Editing a minibinder against a DSBA-like thioredoxin domain

The surface this binder covers runs from a largely nonpolar helix, across a loop bearing a tryptophan, to a patch of charged side chains, with a pair of strands and their connecting turn on the other side. It belongs to a DSBA-like thioredoxin domain-containing protein from the Terrabacteria group. Every structure and binding effect described here is computed, not measured.

The target sequence is: MDVAPGTIVIWSDLQCPWAHVAVHRLHDARRRLGLRDQVRFDHRAFPLELFNNEATPYSVIAAEVPVCGALAPRAGWQVWQAPTGSWPVTTLLPMEAVQAAKEQGLAASEALDRGLRRAFFAESRCISLRHVILEVANECQQVDVAALAAALDDGRARATLMGHWQVASGEEVRGSPHLFLPDGTDAHYPGTGFHWEGEHGVGFPVVDTDDPSVYEDLVRRAAQ

The 85-residue binder starts as: MSKKEREDLRAMEQLAKESMKLVKEAMEKGVSEEETVKKLKALTKKYFSKVGIEASDESLEKLAKTFYVGYKNLFEEGFKGVLES

The predicted pose of the binder on its target:
């Protein structure tokens, strides 16, 4: 996969708790290293609901949130506080919005991506809804909301998302999160090893190893 | 989804709900981490047995500690964990 210099390509779903950990750790590592001007994040859609032919169940997220919350507590996590009928049943539209925001540059799209994850995981907001997506965008200082709305409404970002699914269905991308660097390095679940006790979706994930220091290495490599 | 799969999912949802309540009550009453983790471990074993999951004592211990830390953070930090870069 070709990755531009100073860029980390991130394949993920906005509802993936492991991706929320990875995105938080990337932002934190970049900040600690002082590399904001040298490294940007290029978010690509890994639409889990299309691969699984169903929305990600509440029970899967509920099992993963406390595990991921222990790994990266400062990413922002909350037990779902909104009515059960408002649980987001799709992330397609919010991932389209992240792609649309790229027309304003990667600073805009990575801010919207992080804002949408926070809105879902920390604030119990239904990011499936267009008006919620635009409210989150309005909270991002780097995002022109009117331009974003126009890009969403003409459907061009949806074509981009479907292209991402086609690429993600190939052999290179293994899941959410999967990171790619300019030097050809790739990392699926960077620094974290876990297994499920019981069947996936019924049991619980158990973390075997976790080394968050790998994120500083990834950011340094992307800066070179 | 089969009837058994739906029943198992509900059991796991109940485990999550009861675990969260247990940690919240422990924080409110000042119960030690060690005592809370012991209770979480027993609760997790109960629900795993109900759905037919076999887990080693080591795995149950790891998971119980993870639930303690994760739920404690959710109640203490809430929305405060996000850092701007």
């Amino acid at each position: 996969m070709d990755v531009a210099p100073g860029t980390i390509v991130i394949w993920s779903d906005l509802q993936c708790p492991w991706a929320h950990v990875a995105v938080h750790r990337l932002h934190d590592a970049r900040r600690r290293l002082g590399l904001r001007d040298q490294v940007r994040f290029d978010h690509r859609a890994f639409p889990l609901e299309l691969f699984n032919n169903e929305a990600t169940p509440y029970s899967v997220i509920a099992a993963e949130v406390p595990v991921c919350g222990a790994l990266a507590p400062r990413a922002g996590w909350q037990v779902w506080q909104a009515p059960t009928g408002s649980w987001p049943v799709t992330t397609l539209l919010p991932m389209e919005a992240v792609q649309a925001a790229k027309e304003q540059g990667l600073a805009a799209s990575e801010a919207l991506d992080r804002g949408l994850r926070r809105a879902f995981f920390a604030e119990s907001r239904c990011i499936s809804l267009r008006h919620v997506i635009l409210e989150v965008a309005n909270e991002c200082q780097q995002v022109d909301v009117a331009a974003l709305a126009a890009a969403l409404d003409d459907g061009r970002a949806r074509a981009t998302l479907m292209g991402h699914w086609q690429v993600a269905s190939g052999e290179e991308v293994r899941g959410s999160p999967h990171l790619f660097l300019p030097d050809g390095t790739d990392a699926h679940y960077p620094g974290t090893g876990f297994h499920w006790e019981g069947e996936h979706g019924v049991g619980f994930p158990v973390v075997d190893t976790d080394d968050p220091s790998v994120y500083e290495d990834l950011v340094r490599r992307a800066a070179q | 989804m089969s009837k058994k799969e739906r029943e198992d999912l509900r059991a796991m949802e109940q485990l999550a709900k009861e675990s969260m309540k247990l940690v919240k009550e422990a924080m409110e009453k000042g119960v030690s981490e060690e005592e809370t983790v012991k209770k979480l471990k027993a609760l997790t074993k109960k629900y795993f047995s109900k759905v037919g999951i076999e887990a080693s004592d080591e795995s149950l211990e790891k998971l119980a500690k993870t639930f303690y830390v994760g739920y404690k953070n959710l109640f203490e930090e809430g929305f405060k964990g996000v850092l701007e870069s």

At the outset, the binder's third helix lies along target P66, V67 and A70, while its tail reaches target R74 and R36. Binder M12, L15, F48, L63 and F67 gather around target F204. Each variant is made from, and compared with, the best design so far, called the parent sequence.

What does L83Y, an aromatic ring in the binder's tail, do? Predicted binding is essentially unchanged. The leucine only grazes target R114, and the tyrosine finds no lasting partner, so there seems little to lose or gain. L83 stays.

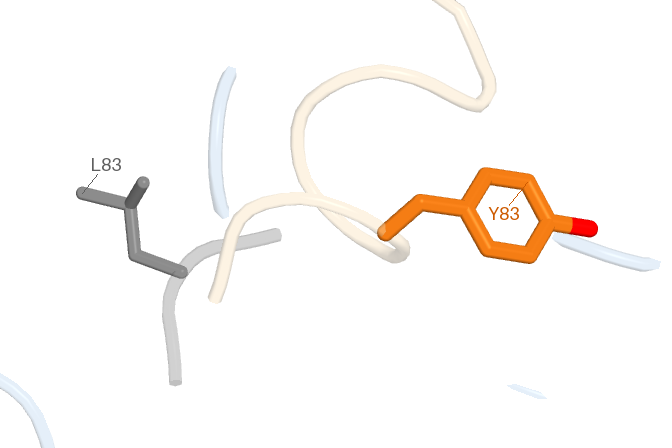
L83Y, with the old binder laid onto the new pose, shows the old side chain in gray and the new in orange; target residues, blue in close-ups, are too distant to appear. Only one of the repeated predictions is pictured each time, with dashes for its possible hydrogen bonds; the text follows the consensus of the predictions, so the two can differ.

What about reversing a charge in the first helix with E13R? Predicted affinity rises. The glutamate rests against target S59, whereas the arginine only brushes target Y58. These contacts do not explain the gain, though a broader electrostatic effect is possible. R13 is carried forward.

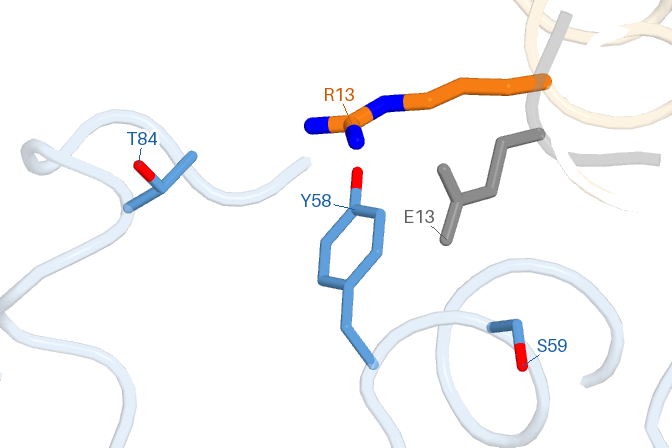
E13R is shown with target Y58, S59 and T84.

Next door, how does M12Q fare, trading a nonpolar side chain for an amide? It comes out far ahead in the prediction. The methionine lies against target V202; the glutamine instead sits on target S59 and hydrogen bonds to its backbone. The binder's second helix also engages: Y47 hydrogen bonds to the backbone of target V202 and meets F204, while binder V51 settles against V202. Glutamine plausibly supplies a polar anchor while freeing V202 for other partners. Q12 joins the parent sequence.

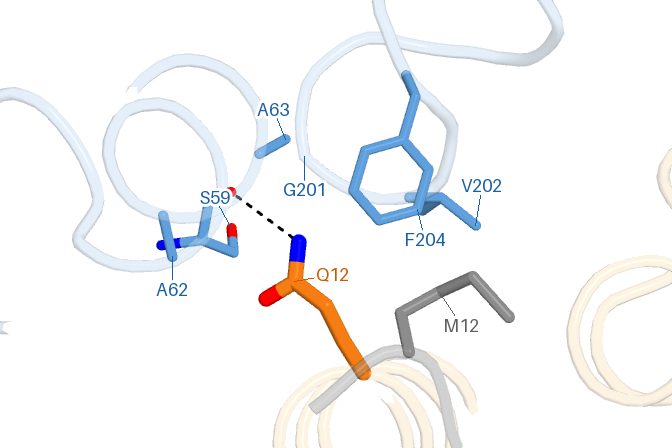
M12Q is shown with target S59, A62, A63, V202 and F204.

What happens when L74E puts a charge in the third helix? Predicted affinity holds about level. The leucine's contact with target W77 gives way to a glutamate that leans on target Q78 and hydrogen bonds to the backbone of V79. The polar bond may offset the lost nonpolar contact. The edit is not kept.

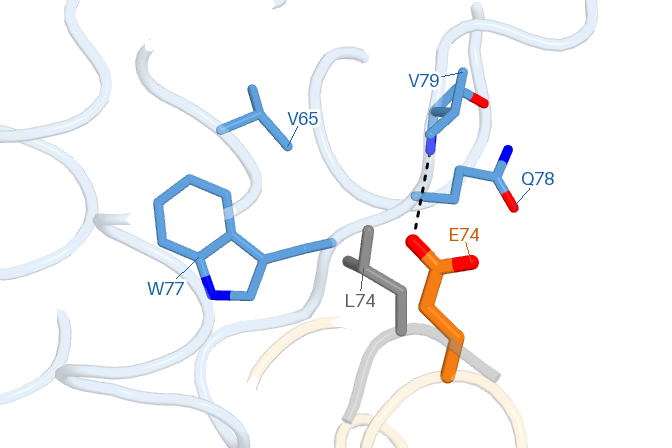
L74E appears beside target V65, W77, Q78 and V79.

How do T66E in the third helix and L83N in the tail work together? Predicted binding is reduced. E66 keeps the threonine's contact with target V67 and adds target V207, including a hydrogen bond to its backbone. N83 loses the leucine's contact with target R118. Either that loss or the cost of holding a charge among valines could outweigh the new bond, but the two cannot be separated. Both edits are dropped.

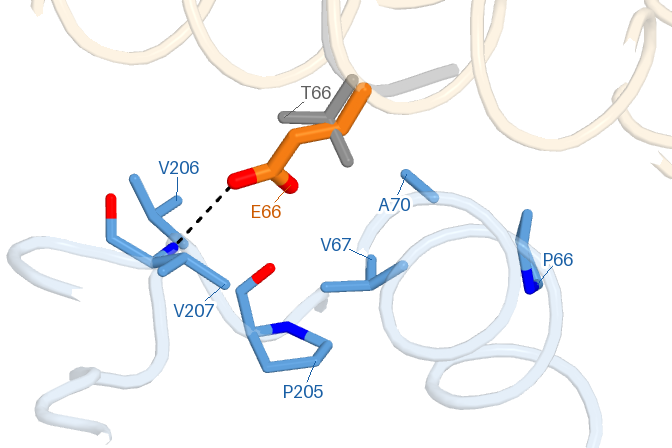
T66E is shown among target P66, V67, A70 and P205 to V207.

What follows from enlarging two loop residues with A55W and F79Y? The variant falls far behind in the prediction. In the parent sequence, A55 sits against target E197, and F79 lightly touches target W77 and Q78. The variant cannot be placed reliably on the target, so its contacts are unknown. Tryptophan might crowd a space suited to alanine, but that is conjecture. Neither edit survives.

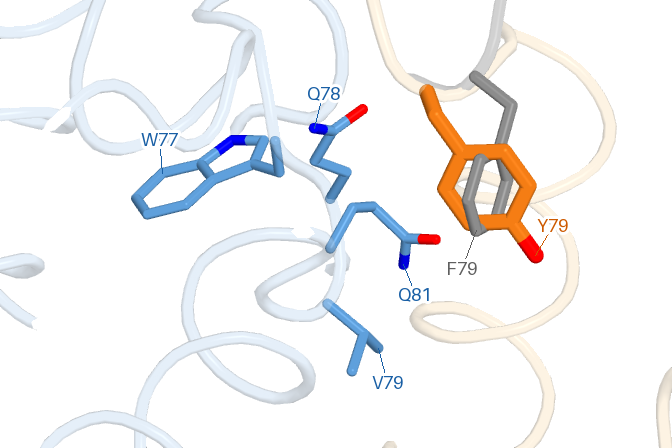
F79Y is drawn with target W77, Q78, V79 and Q81.

And shrinking two residues, with F48I in the second helix and E77D in the third? Predicted affinity falls sharply. F48 lies against target E197 and F204, whereas isoleucine makes no stable contact. Binder position 77 just skims target P73 with either acid. Loss of the ring's reach is the likelier cause, although F48I is not tested alone. The parent sequence stands.

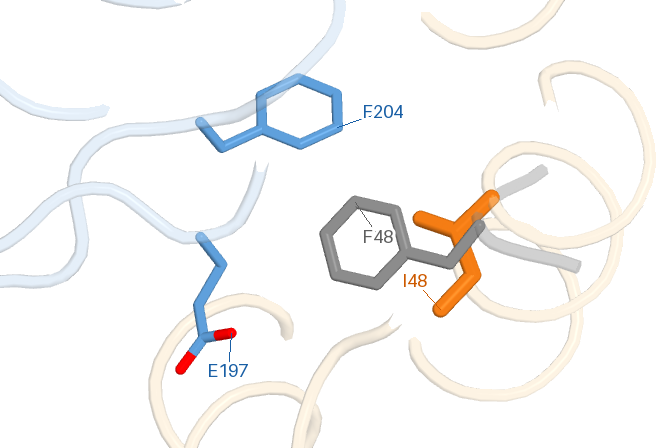
F48I is shown with target E197 and F204.

What if G70F adds a ring to the third helix while F79S removes one from the tail? The pair is computed to be favorable. Where glycine hardly reaches the target, F70 covers target V65, P66, G69 and W77. S79 replaces a glancing phenylalanine, resting on target Q78, pairing backbone to backbone with W77 and hydrogen bonding to the backbone of A122. Binder V82 also gains contact with target R74, while binder Y71 leaves target P66. Filling a nonpolar patch and seating the tail more closely could each contribute. Both edits are carried forward.

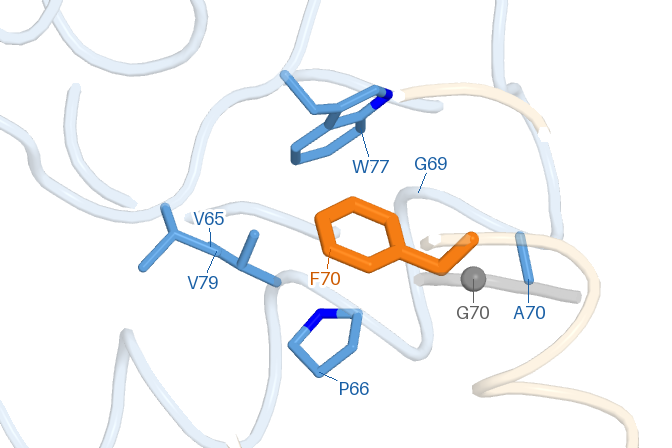
G70F appears with target V65, P66, G69, A70, W77 and V79.

Does removing a tail charge with E84Q matter? Predicted binding stays much the same. The glutamate is only on the fringe of target R31 and R114, and the glutamine has no persistent contact. Binder S79 also loses its contacts with target W77, Q78 and A122 at no evident cost, which suggests that they contribute little. E84 is retained.

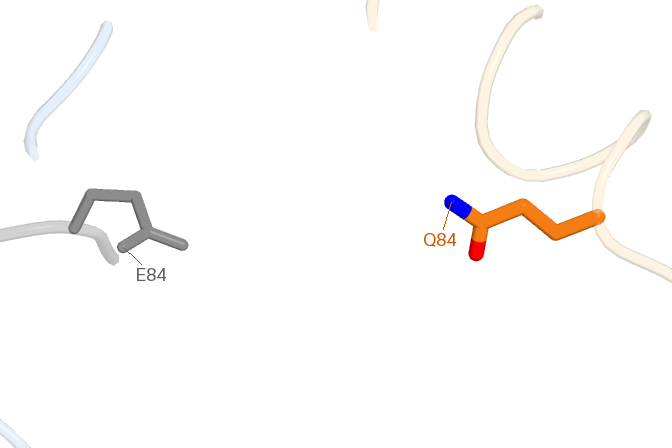
E84Q is shown with the old binder laid onto the new pose and no target residue near enough to draw.

How about L9V in the first helix with K62N in the third? The prediction is roughly a tie. Valine loosens the leucine's contact with target Y58, only grazing it and S59. N62 stays against target V206 but exchanges the lysine's salt bridge to target D208 for a hydrogen bond to the backbone of V207. The effects may be small or may cancel, and neither edit is adopted.

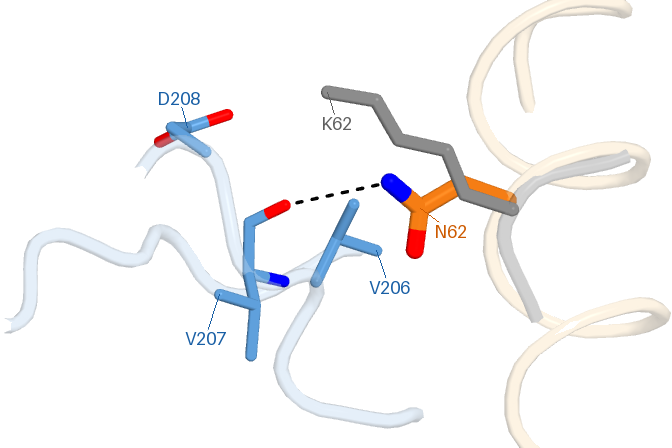
K62N is shown beside target V206, V207 and D208.

What does an acid do at the same first-helix position, as L9E? Predicted affinity hardly moves. Glutamate lies against target Y58 as leucine does, perhaps through its methylene groups, so this contact does not appear to need a wholly nonpolar side chain. L9 remains.

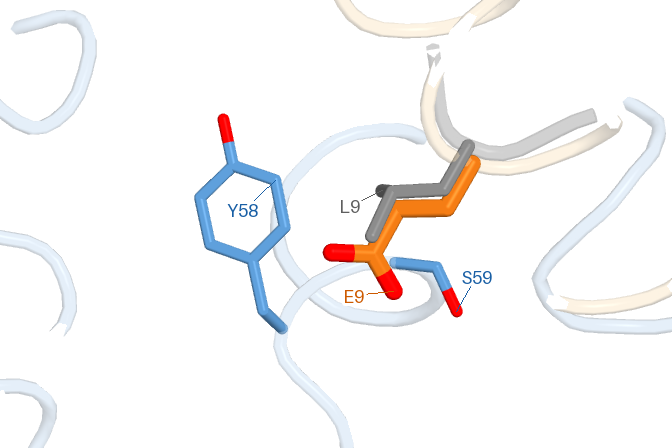
L9E is drawn with target Y58 and S59.

What comes of S85D at the binder's last residue? It is computed to be about neutral. The serine's backbone hydrogen bond to target R36 is replaced by a hydrogen bond to target H27 and a salt bridge with R114. Aspartate suits this basic patch, but at a chain end, mobility and competition from water may erase the benefit. S85 stays.

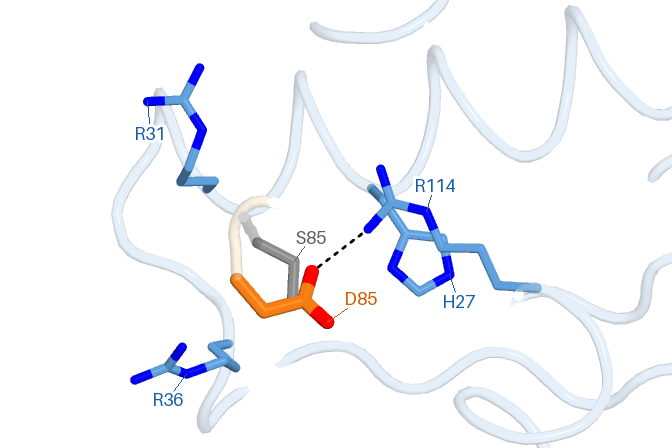
S85D appears among target H27, R31, R36 and R114.

What is the effect of one more carbon in the tail, with V82I? Predicted binding is effectively unchanged. Both residues rest on target R74 and share a backbone hydrogen bond with it, which needs no particular side chain. The valine's backbone bond to target R118 disappears, while binder S79 gains packing against target A122, apparently an even trade. The edit is set aside.

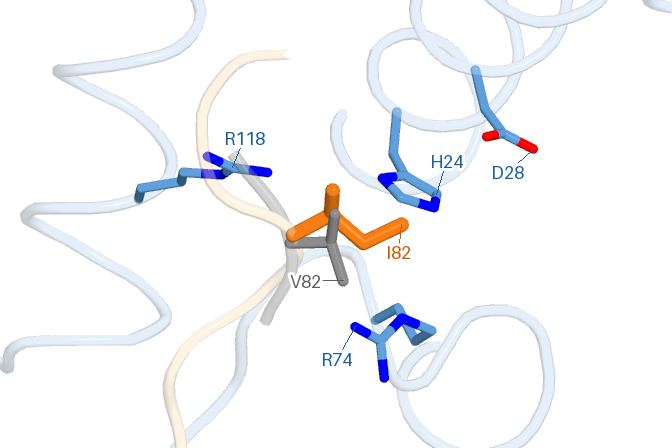
V82I is shown with target H24, D28, R74 and R118.

What if Q12M and F70G restore two starting residues? Predicted binding is greatly reduced. M12 leaves target S59 for V202 and F204, and binder Y47 loses its hold on V202. G70 only skims target P66 and A70. Binder L9 shifts from target Y58 to V202, and binder Y71 and L74 take up target P66 and W77 respectively, evidently without compensating. The result supports Q12 and F70 as a pair, without giving each one's share, and both stay.

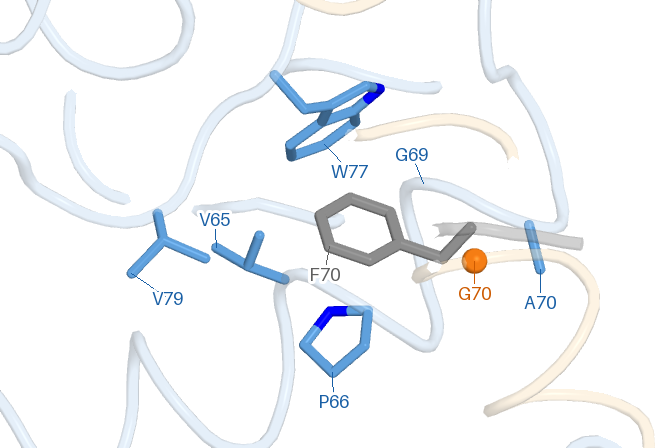
F70G is drawn with target V65, P66, G69, A70, W77 and V79.

How does F67E fare, replacing a third-helix ring with an acid? It comes out about even in the prediction. The phenylalanine sits against target P66 and F204, while the glutamate scarcely reaches F204. The contacts do not explain why this loss is tolerated. The parent sequence keeps F67.

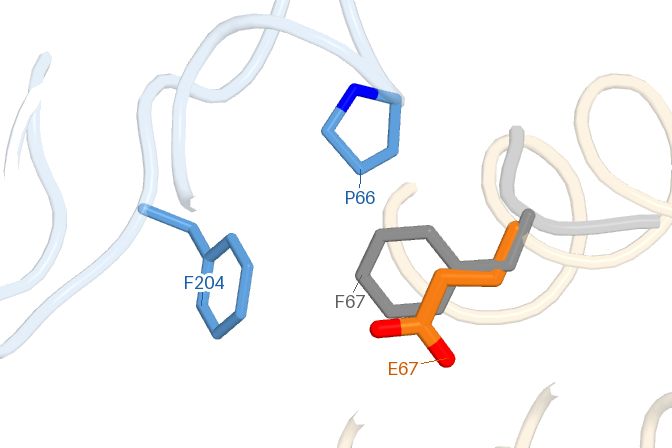
F67E is shown with target P66 and F204.

The best design overall carries M12Q, E13R, G70F and F79S. Its predicted binding is far better than that of the starting design, and its interface is modelled with confidence.

Its sequence is: MSKKEREDLRAQRQLAKESMKLVKEAMEKGVSEEETVKKLKALTKKYFSKVGIEASDESLEKLAKTFYVFYKNLFEEGSKGVLES

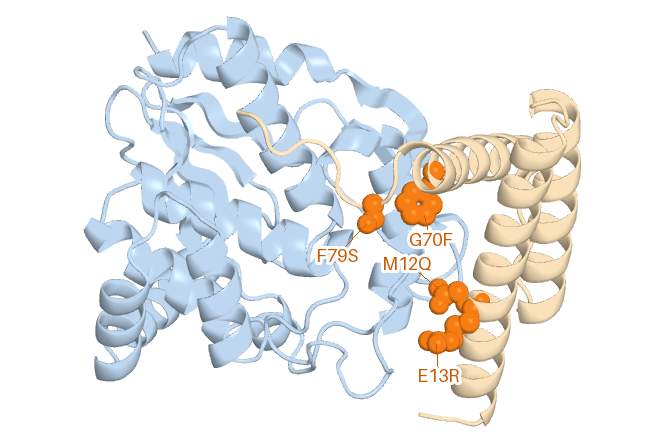
The whole final complex has the target in pale blue, the binder in pale orange and the side chains that differ from the start as orange spheres.

What, then, does this target want from a binder? The predictions most clearly favor glutamine at binder position 12, hydrogen bonding to the backbone of target S59 while binder Y47 and V51 cover target V202. They prefer arginine to glutamate at position 13. On the evidence of paired edits, they also favor aromatic rings at position 48, against target F204, and at position 70, over target V65, P66, G69 and W77, the latter alongside a small polar residue at 79.

The predictions argue against restoring methionine at 12 with glycine at 70, and against the pairs F48I with E77D, A55W with F79Y, and T66E with L83N. Binder positions 9, 67 and 74 each tolerate glutamate, and single edits from 82 to 85 bring no predicted gain, even with a new salt bridge. The favored design combines hydrogen bonds to the target's backbone with aromatic cover of its nonpolar patches.